Nanobody edits against the DNA repair protein RadC

The target is the DNA repair protein RadC from Flavobacteriaceae, or possibly one domain of it: MFYQNWDIDQLYLQESFKVMLLNNANRVKGIFEVSKGGITGTLVDVRIIFGVALKSMTTAMILAHNHPSGTLKPSMPDRTLTVKIQKAAEFLDIKLLDHLIISPYSEYFSFADEGIL

The starting nanobody, numbered sequentially along the chain like the target, is: QVQLVETGGGLVQAGGSLRLSCAASGRTRSPLIMAWFRQAPGTEREFVALIITVGAIIYADSVKGRFVISRDNDKNMAYLQMNSLKSEDTAIYYCGAENGLLFDALRRRGFYRYWGQGTQVTVSS

All structures here are computed, and every effect on binding is judged from a prediction model's assessment of the interface, with nothing measured.

What do Ile52Phe/Arg108Trp do to the starting nanobody? The variant comes out far behind in the prediction, with no reliable placement on the target. Binder Ile52, in CDR2, originally rests against target Met20, while Arg108 in CDR3 has no stable partner. A rigid ring may crowd the methionine, though either edit could be responsible. Only edits that come out ahead are kept, so the starting nanobody remains the working design.

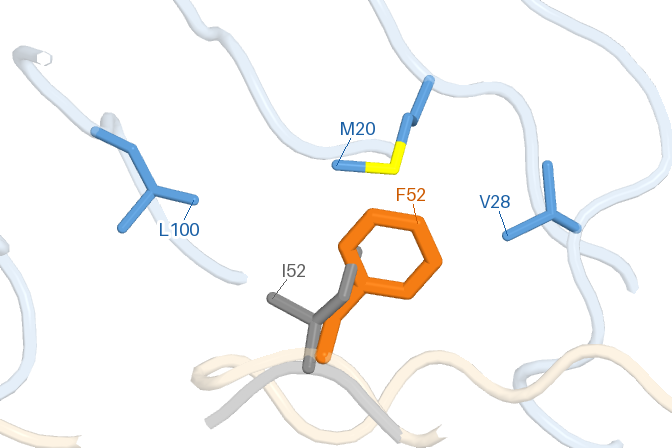
Ile52Phe is overlaid on the earlier pose near target Met20, Val28 and Leu100, with the old side chain gray, the new one orange and target residues blue. In every panel, a dashed line is a polar contact in that particular model; the text follows the consensus of the predictions, so the two can differ.

How does Arg29Tyr/Leu102Phe fare? It falls far behind in the prediction. In the working design, CDR1 Arg29 lies against target Tyr108 and CDR3 Leu102 against target Leu11. Aromatic rings may fit poorly where these more flexible chains sit, but the variant's position is too uncertain to show new contacts.

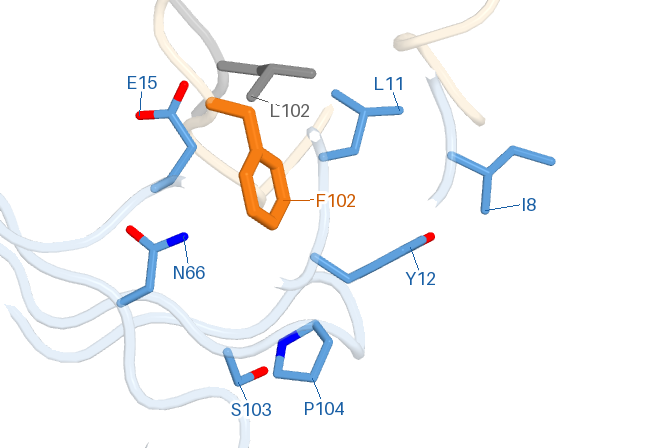
Leu102Phe is shown with target Ile8, Leu11 and Tyr12.

What follows from Ile33Val/Gly100Tyr? The prediction puts this pair behind. Binder position 33, in CDR1, has no lasting target contact with either side chain. In CDR3, Gly100 only grazes target Tyr12 and Ile102, whereas tyrosine packs against target Leu11 and Ile102. Meanwhile, binder Asn99 loses its packing with target Tyr108, suggesting that the added bulk gains contact at a neighbor's expense.

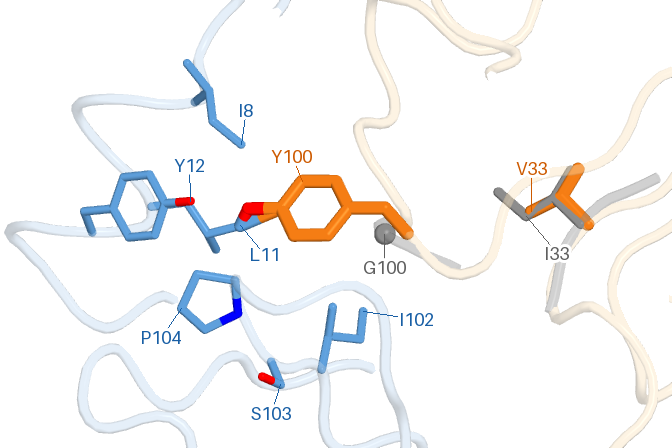
Gly100Tyr and Ile33Val are shown with target Leu11, Tyr12 and Ile102.

Where does Arg29Gln/Ala105Pro land? Far behind in the prediction, without a dependable bound arrangement. Glutamine shortens and neutralizes the binder side chain lying on target Tyr108. Proline restricts the CDR3 backbone where alanine only brushes target Tyr3. Altered packing and a reshaped loop are both possible causes.

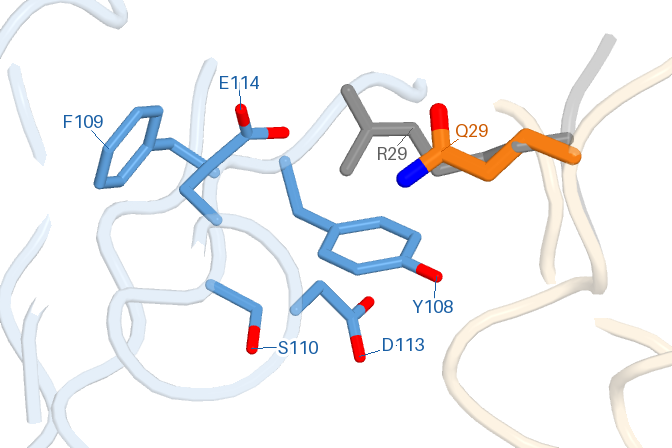
Arg29Gln is overlaid on the earlier pose near target Tyr108, Asp113 and Glu114.

What happens with Arg29Tyr/Pro31Tyr, both in CDR1? This round comes out far behind, and the prediction cannot place the nanobody with confidence. Both original residues meet target Tyr108, Arg29 closely and Pro31 faintly. Adding rings near a target tyrosine does not guarantee stacking, and removing proline may loosen the loop.

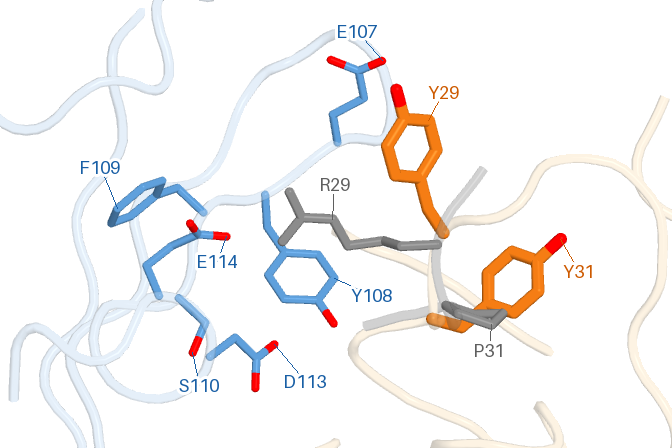
Arg29Tyr and Pro31Tyr are shown with target Glu107, Tyr108 and Phe109.

How does Arg29His/Ile57Gln compare? It comes out about level in the prediction and is not adopted. Histidine keeps only a glancing contact with target Tyr108, so reduced packing there seems insufficient to explain the earlier setbacks at position 29. In CDR2, Gln57 retains isoleucine's packing against target Arg27 and its hydrogen bonds to target Asn26 and Val28. Those bonds join backbone to backbone, which probably lets the side chain vary.

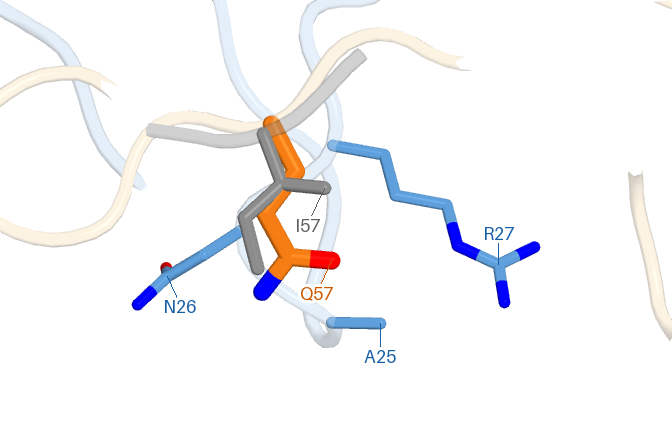
Ile57Gln is shown with target Ala25, Asn26 and Arg27.

What comes of Asn99Gln/Leu102Asn in CDR3? The pair ends up behind in the prediction. Binder Asn99 hydrogen-bonds to the backbone of target Ser106 and packs against Ser106 and Tyr108, while the longer glutamine keeps only the Ser106 packing. Polar Asn102 gives up leucine's hydrophobic contact with target Leu11. Either loss could matter.

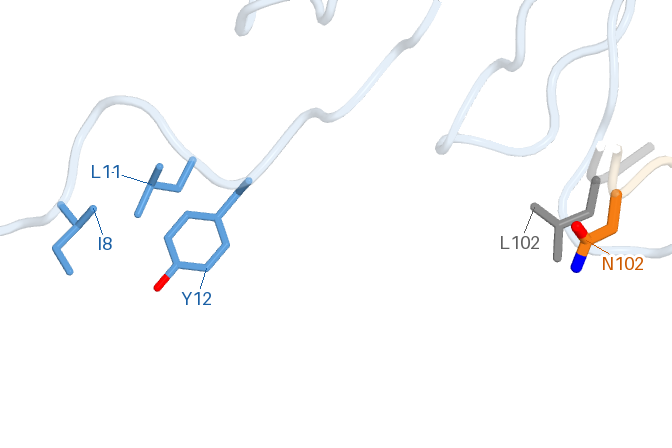
Leu102Asn is shown with target Ile8, Leu11 and Tyr12.

What is the effect of Val54Asn/Arg108Phe? The variant comes out far behind, with no trustworthy predicted pose. CDR2 Val54 sits against target Ile62 and Asp98, and a polar amide may suit that isoleucine poorly. Binder Arg108 has no steady target contact, so the contacts say little about its replacement.

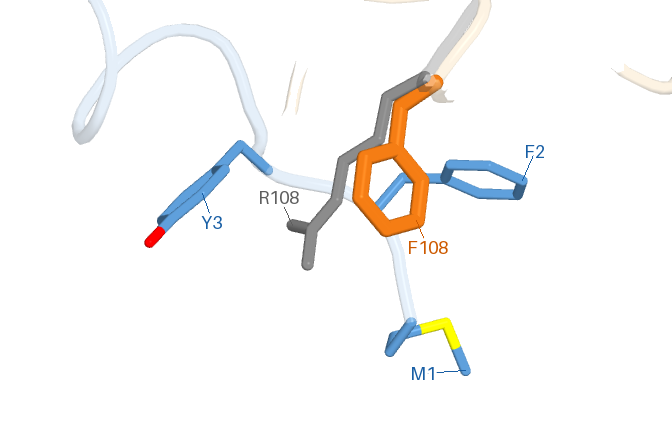
Arg108Phe is overlaid on the earlier pose near target Met1, Phe2 and Tyr3.

How does CDR3 take Leu101Phe/Leu102Asn? The design slips behind in the prediction. Binder Leu101 packs against target Ile102 and makes a backbone hydrogen bond to target Tyr12. Phenylalanine keeps that packing and reaches target Met20 and Ala64, but the bond disappears. Asn102 again loses target Leu11, and binder Ile57 stops packing against target Arg27. The ring's wider reach apparently fails to offset these losses.

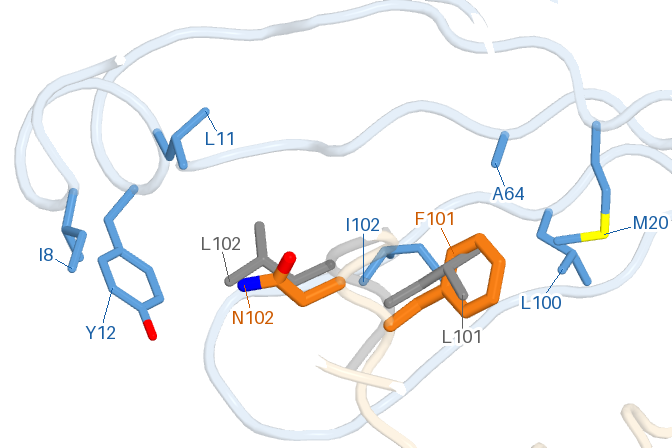
Leu101Phe and Leu102Asn are shown with target Leu11, Tyr12, Met20, Ala64 and Ile102.

Where does Gly55Tyr/Asn99Met stand? It comes out ahead in the prediction, and both edits enter the working design. CDR2 Gly55 merely skims target Asn26, whereas tyrosine lies against target Ile62 and Leu97. Nearby, binder Val54 leaves target Ile62 and Asp98, and binder Thr53 gains packing with target Leu100. Met99 gives up asparagine's hydrogen bond but still packs against target Ser106 and Tyr108. Better coverage of hydrophobic surface is a plausible reason, though neither edit can be credited alone.

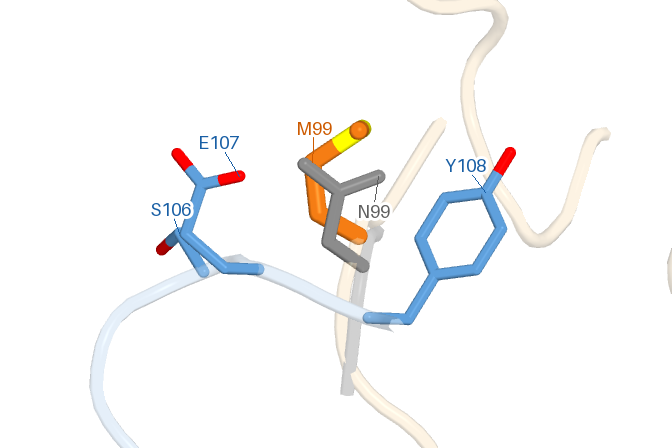
Asn99Met is shown with target Ser106, Glu107 and Tyr108.

What do Ser30Lys/Tyr55Thr bring? They leave the variant far behind in the prediction, its placement uncertain. Threonine is probably too short to cover target Ile62 and Leu97 as tyrosine does. CDR1 Ser30 makes a backbone hydrogen bond to target Tyr108, and a long, charged lysine may be hard to fit beside it.

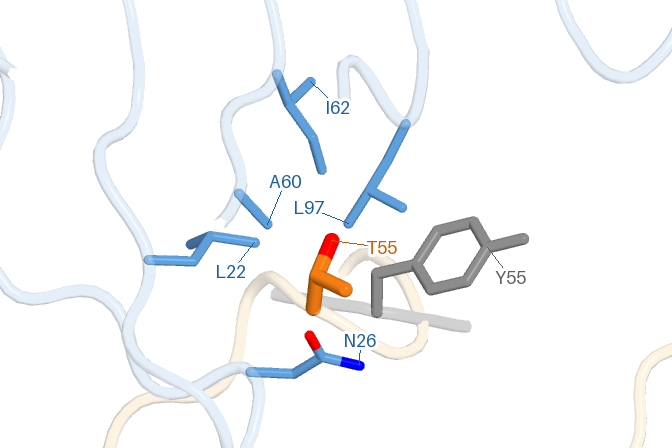
Tyr55Thr is overlaid on the earlier pose near target Ile62 and Leu97.

How does Ala56Leu/Gly100Ala turn out? The prediction places it far behind and finds no convincing complex. CDR2 Ala56 fits against target Leu22, while binder Gly100 lightly touches target Ile102 and Ser106. Both edits enlarge small residues, so crowding is possible, as is the loss of a backbone shape that glycine allows.

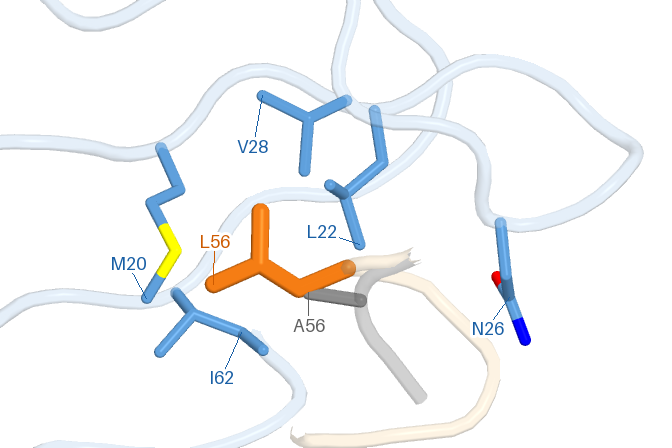
Ala56Leu is overlaid on the earlier pose near target Met20, Leu22 and Val28.

What happens with Ser30Ala/Met99Trp? This pair moves ahead in the prediction and joins the working design. Ala30 keeps the backbone hydrogen bond to target Tyr108, which needs no serine hydroxyl. Trp99 packs against target Ser106 and Tyr108 as methionine does, perhaps more fully with its broad ring. Binder Arg27 in CDR1 also gains a hydrogen bond to the Ser106 backbone, and binder Glu98 in CDR3 bonds to the same serine. Each edit's share is unresolved.

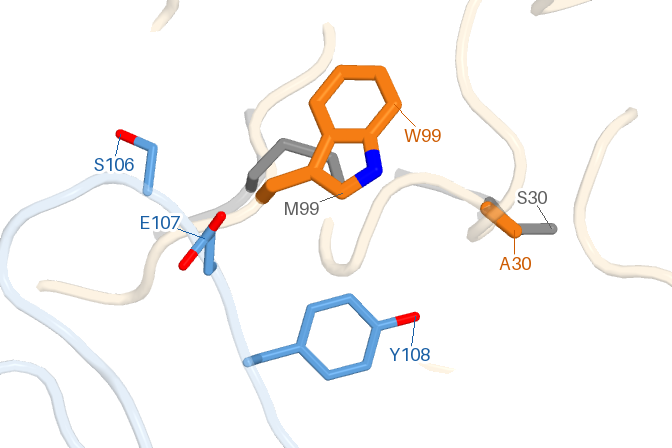
Met99Trp and Ser30Ala are shown with target Ser106, Glu107 and Tyr108.

And what of Trp99Thr/Leu102Met? It comes out far behind in the prediction. Small Thr99 loses target Tyr108 and scarcely reaches target Ser106, and binder Glu98 loses its hydrogen bond to that serine. Binder Leu102 has no steady target contact in the current working design, and methionine makes none either. The visible losses suggest position 99 as the cause without isolating it.

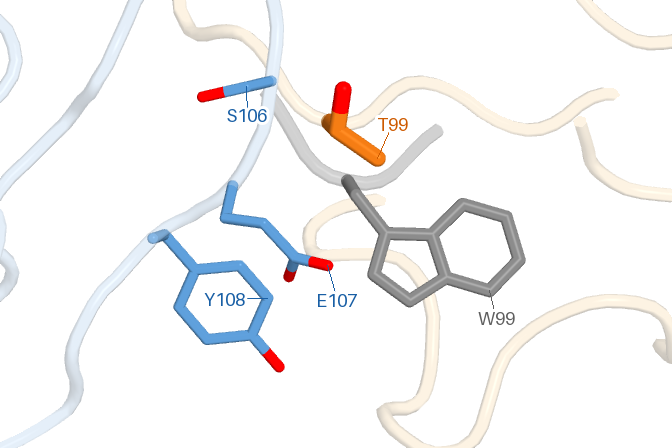
Trp99Thr is shown with target Ser106, Glu107 and Tyr108.

How does Leu32Asn/Gly100Ala perform? This round drops far behind in the prediction, with no reliable pose. CDR1 Leu32 lies against target Leu100 and Tyr108, a largely hydrophobic surface that probably suits asparagine poorly. However, Gly100Ala appears in an earlier large setback too and may contribute.

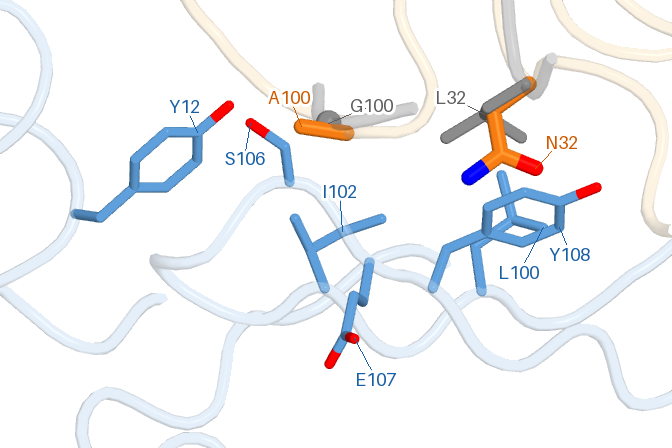
Leu32Asn and Gly100Ala are overlaid on the earlier pose near target Leu100, Ile102 and Tyr108.

What results from Tyr59Arg/Phe103Leu? The variant comes out behind in the prediction. In CDR2, Arg59 still packs against target Arg27 but brings a positive charge beside another, where tyrosine is neutral. In CDR3, Leu103 keeps phenylalanine's contacts with target Lys18, Met20 and Ile31 but misses Ala64. Charge repulsion and reduced packing may both count.

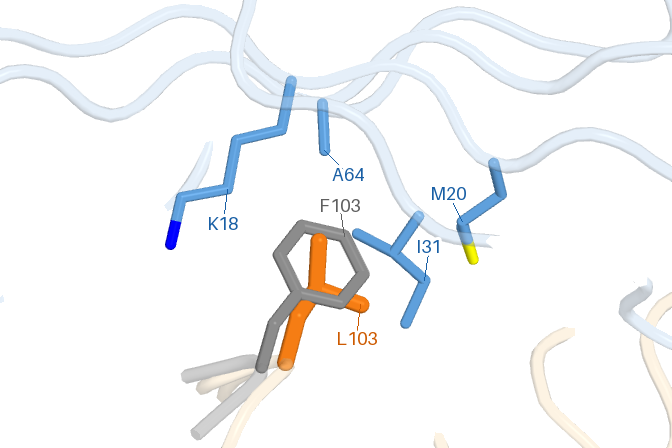
Phe103Leu is shown with target Lys18, Met20, Ile31 and Ala64.

Where does Ile58Tyr/Trp99Glu come out? Far behind in the prediction, with the complex left unresolved. CDR2 Ile58 rests on target Val28, where tyrosine may be too bulky. Glutamate puts a charge in place of the broad ring lying against target Ser106 and Tyr108, probably a poor exchange for packing.

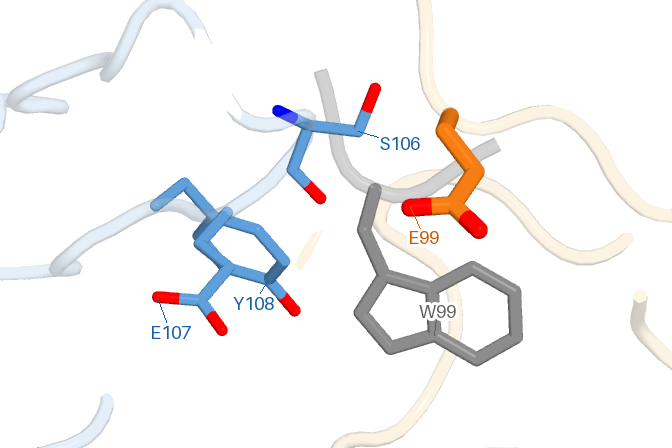
Trp99Glu is shown with target Ser106, Glu107 and Tyr108.

What do Phe103Asn/Arg108Gln do? They put the variant far behind in the prediction, and the pose shifts. Binder Asn103 leaves phenylalanine's patch of target Lys18, Met20, Ile31 and Ala64 to hydrogen-bond with target Asn5. Binder Leu102 moves onto Met20 and Ile31 and makes a backbone hydrogen bond to Lys18, suggesting that this patch favors a hydrophobic occupant. Binder Glu98 and Leu101 lose their contacts with target Ser106 and Ile102, respectively, and Gln108 lacks arginine's faint contact with target Trp6.

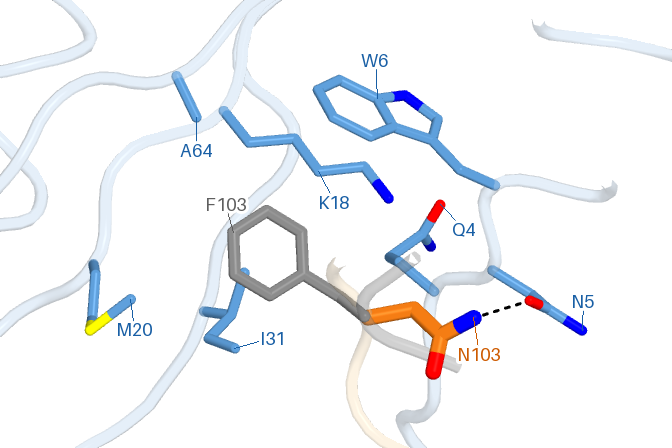
Phe103Asn is shown with target Asn5, Lys18, Met20, Ile31 and Ala64.

The best design carries Ser30Ala/Gly55Tyr/Asn99Trp and comes out far ahead of the start, with a confidently predicted interface: QVQLVETGGGLVQAGGSLRLSCAASGRTRAPLIMAWFRQAPGTEREFVALIITVYAIIYADSVKGRFVISRDNDKNMAYLQMNSLKSEDTAIYYCGAEWGLLFDALRRRGFYRYWGQGTQVTVSS

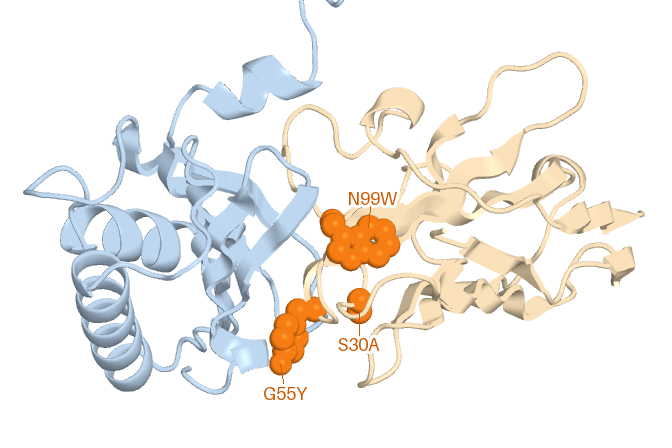
The final complex shows the target in pale blue and the binder in pale orange, with side chains that differ from the start as orange spheres.

Because every round pairs its edits, the preferences of single positions are inferences. The predictions favor large aromatic side chains at three binder sites: Trp99 against target Ser106 and Tyr108, Tyr55 against target Ile62 and Leu97, and Phe103 against target Lys18, Met20, Ile31 and Ala64. Around them, they favor keeping hydrophobic binder Leu32, Ile52, Ile58 and Leu101, which meet target Leu100, Met20, Val28 and Ile102, respectively, along with small Ala56 and Gly100.

Polar contacts complete the modelled interface. Binder positions 30 and 57 hydrogen-bond through their backbones and tolerate some side-chain change. In the best design, binder Arg27, Glu98 and Arg113 hydrogen-bond to target Ser106, binder Arg29 forms salt bridges with target Asp113 and Glu114, and framework Lys75 also pairs with Asp113. The predictions argue against small or polar replacements for the aromatic and hydrophobic residues, extra bulk at binder positions 52, 56, 58 and 100, tyrosine at position 29, and a positive charge at position 59 beside target Arg27.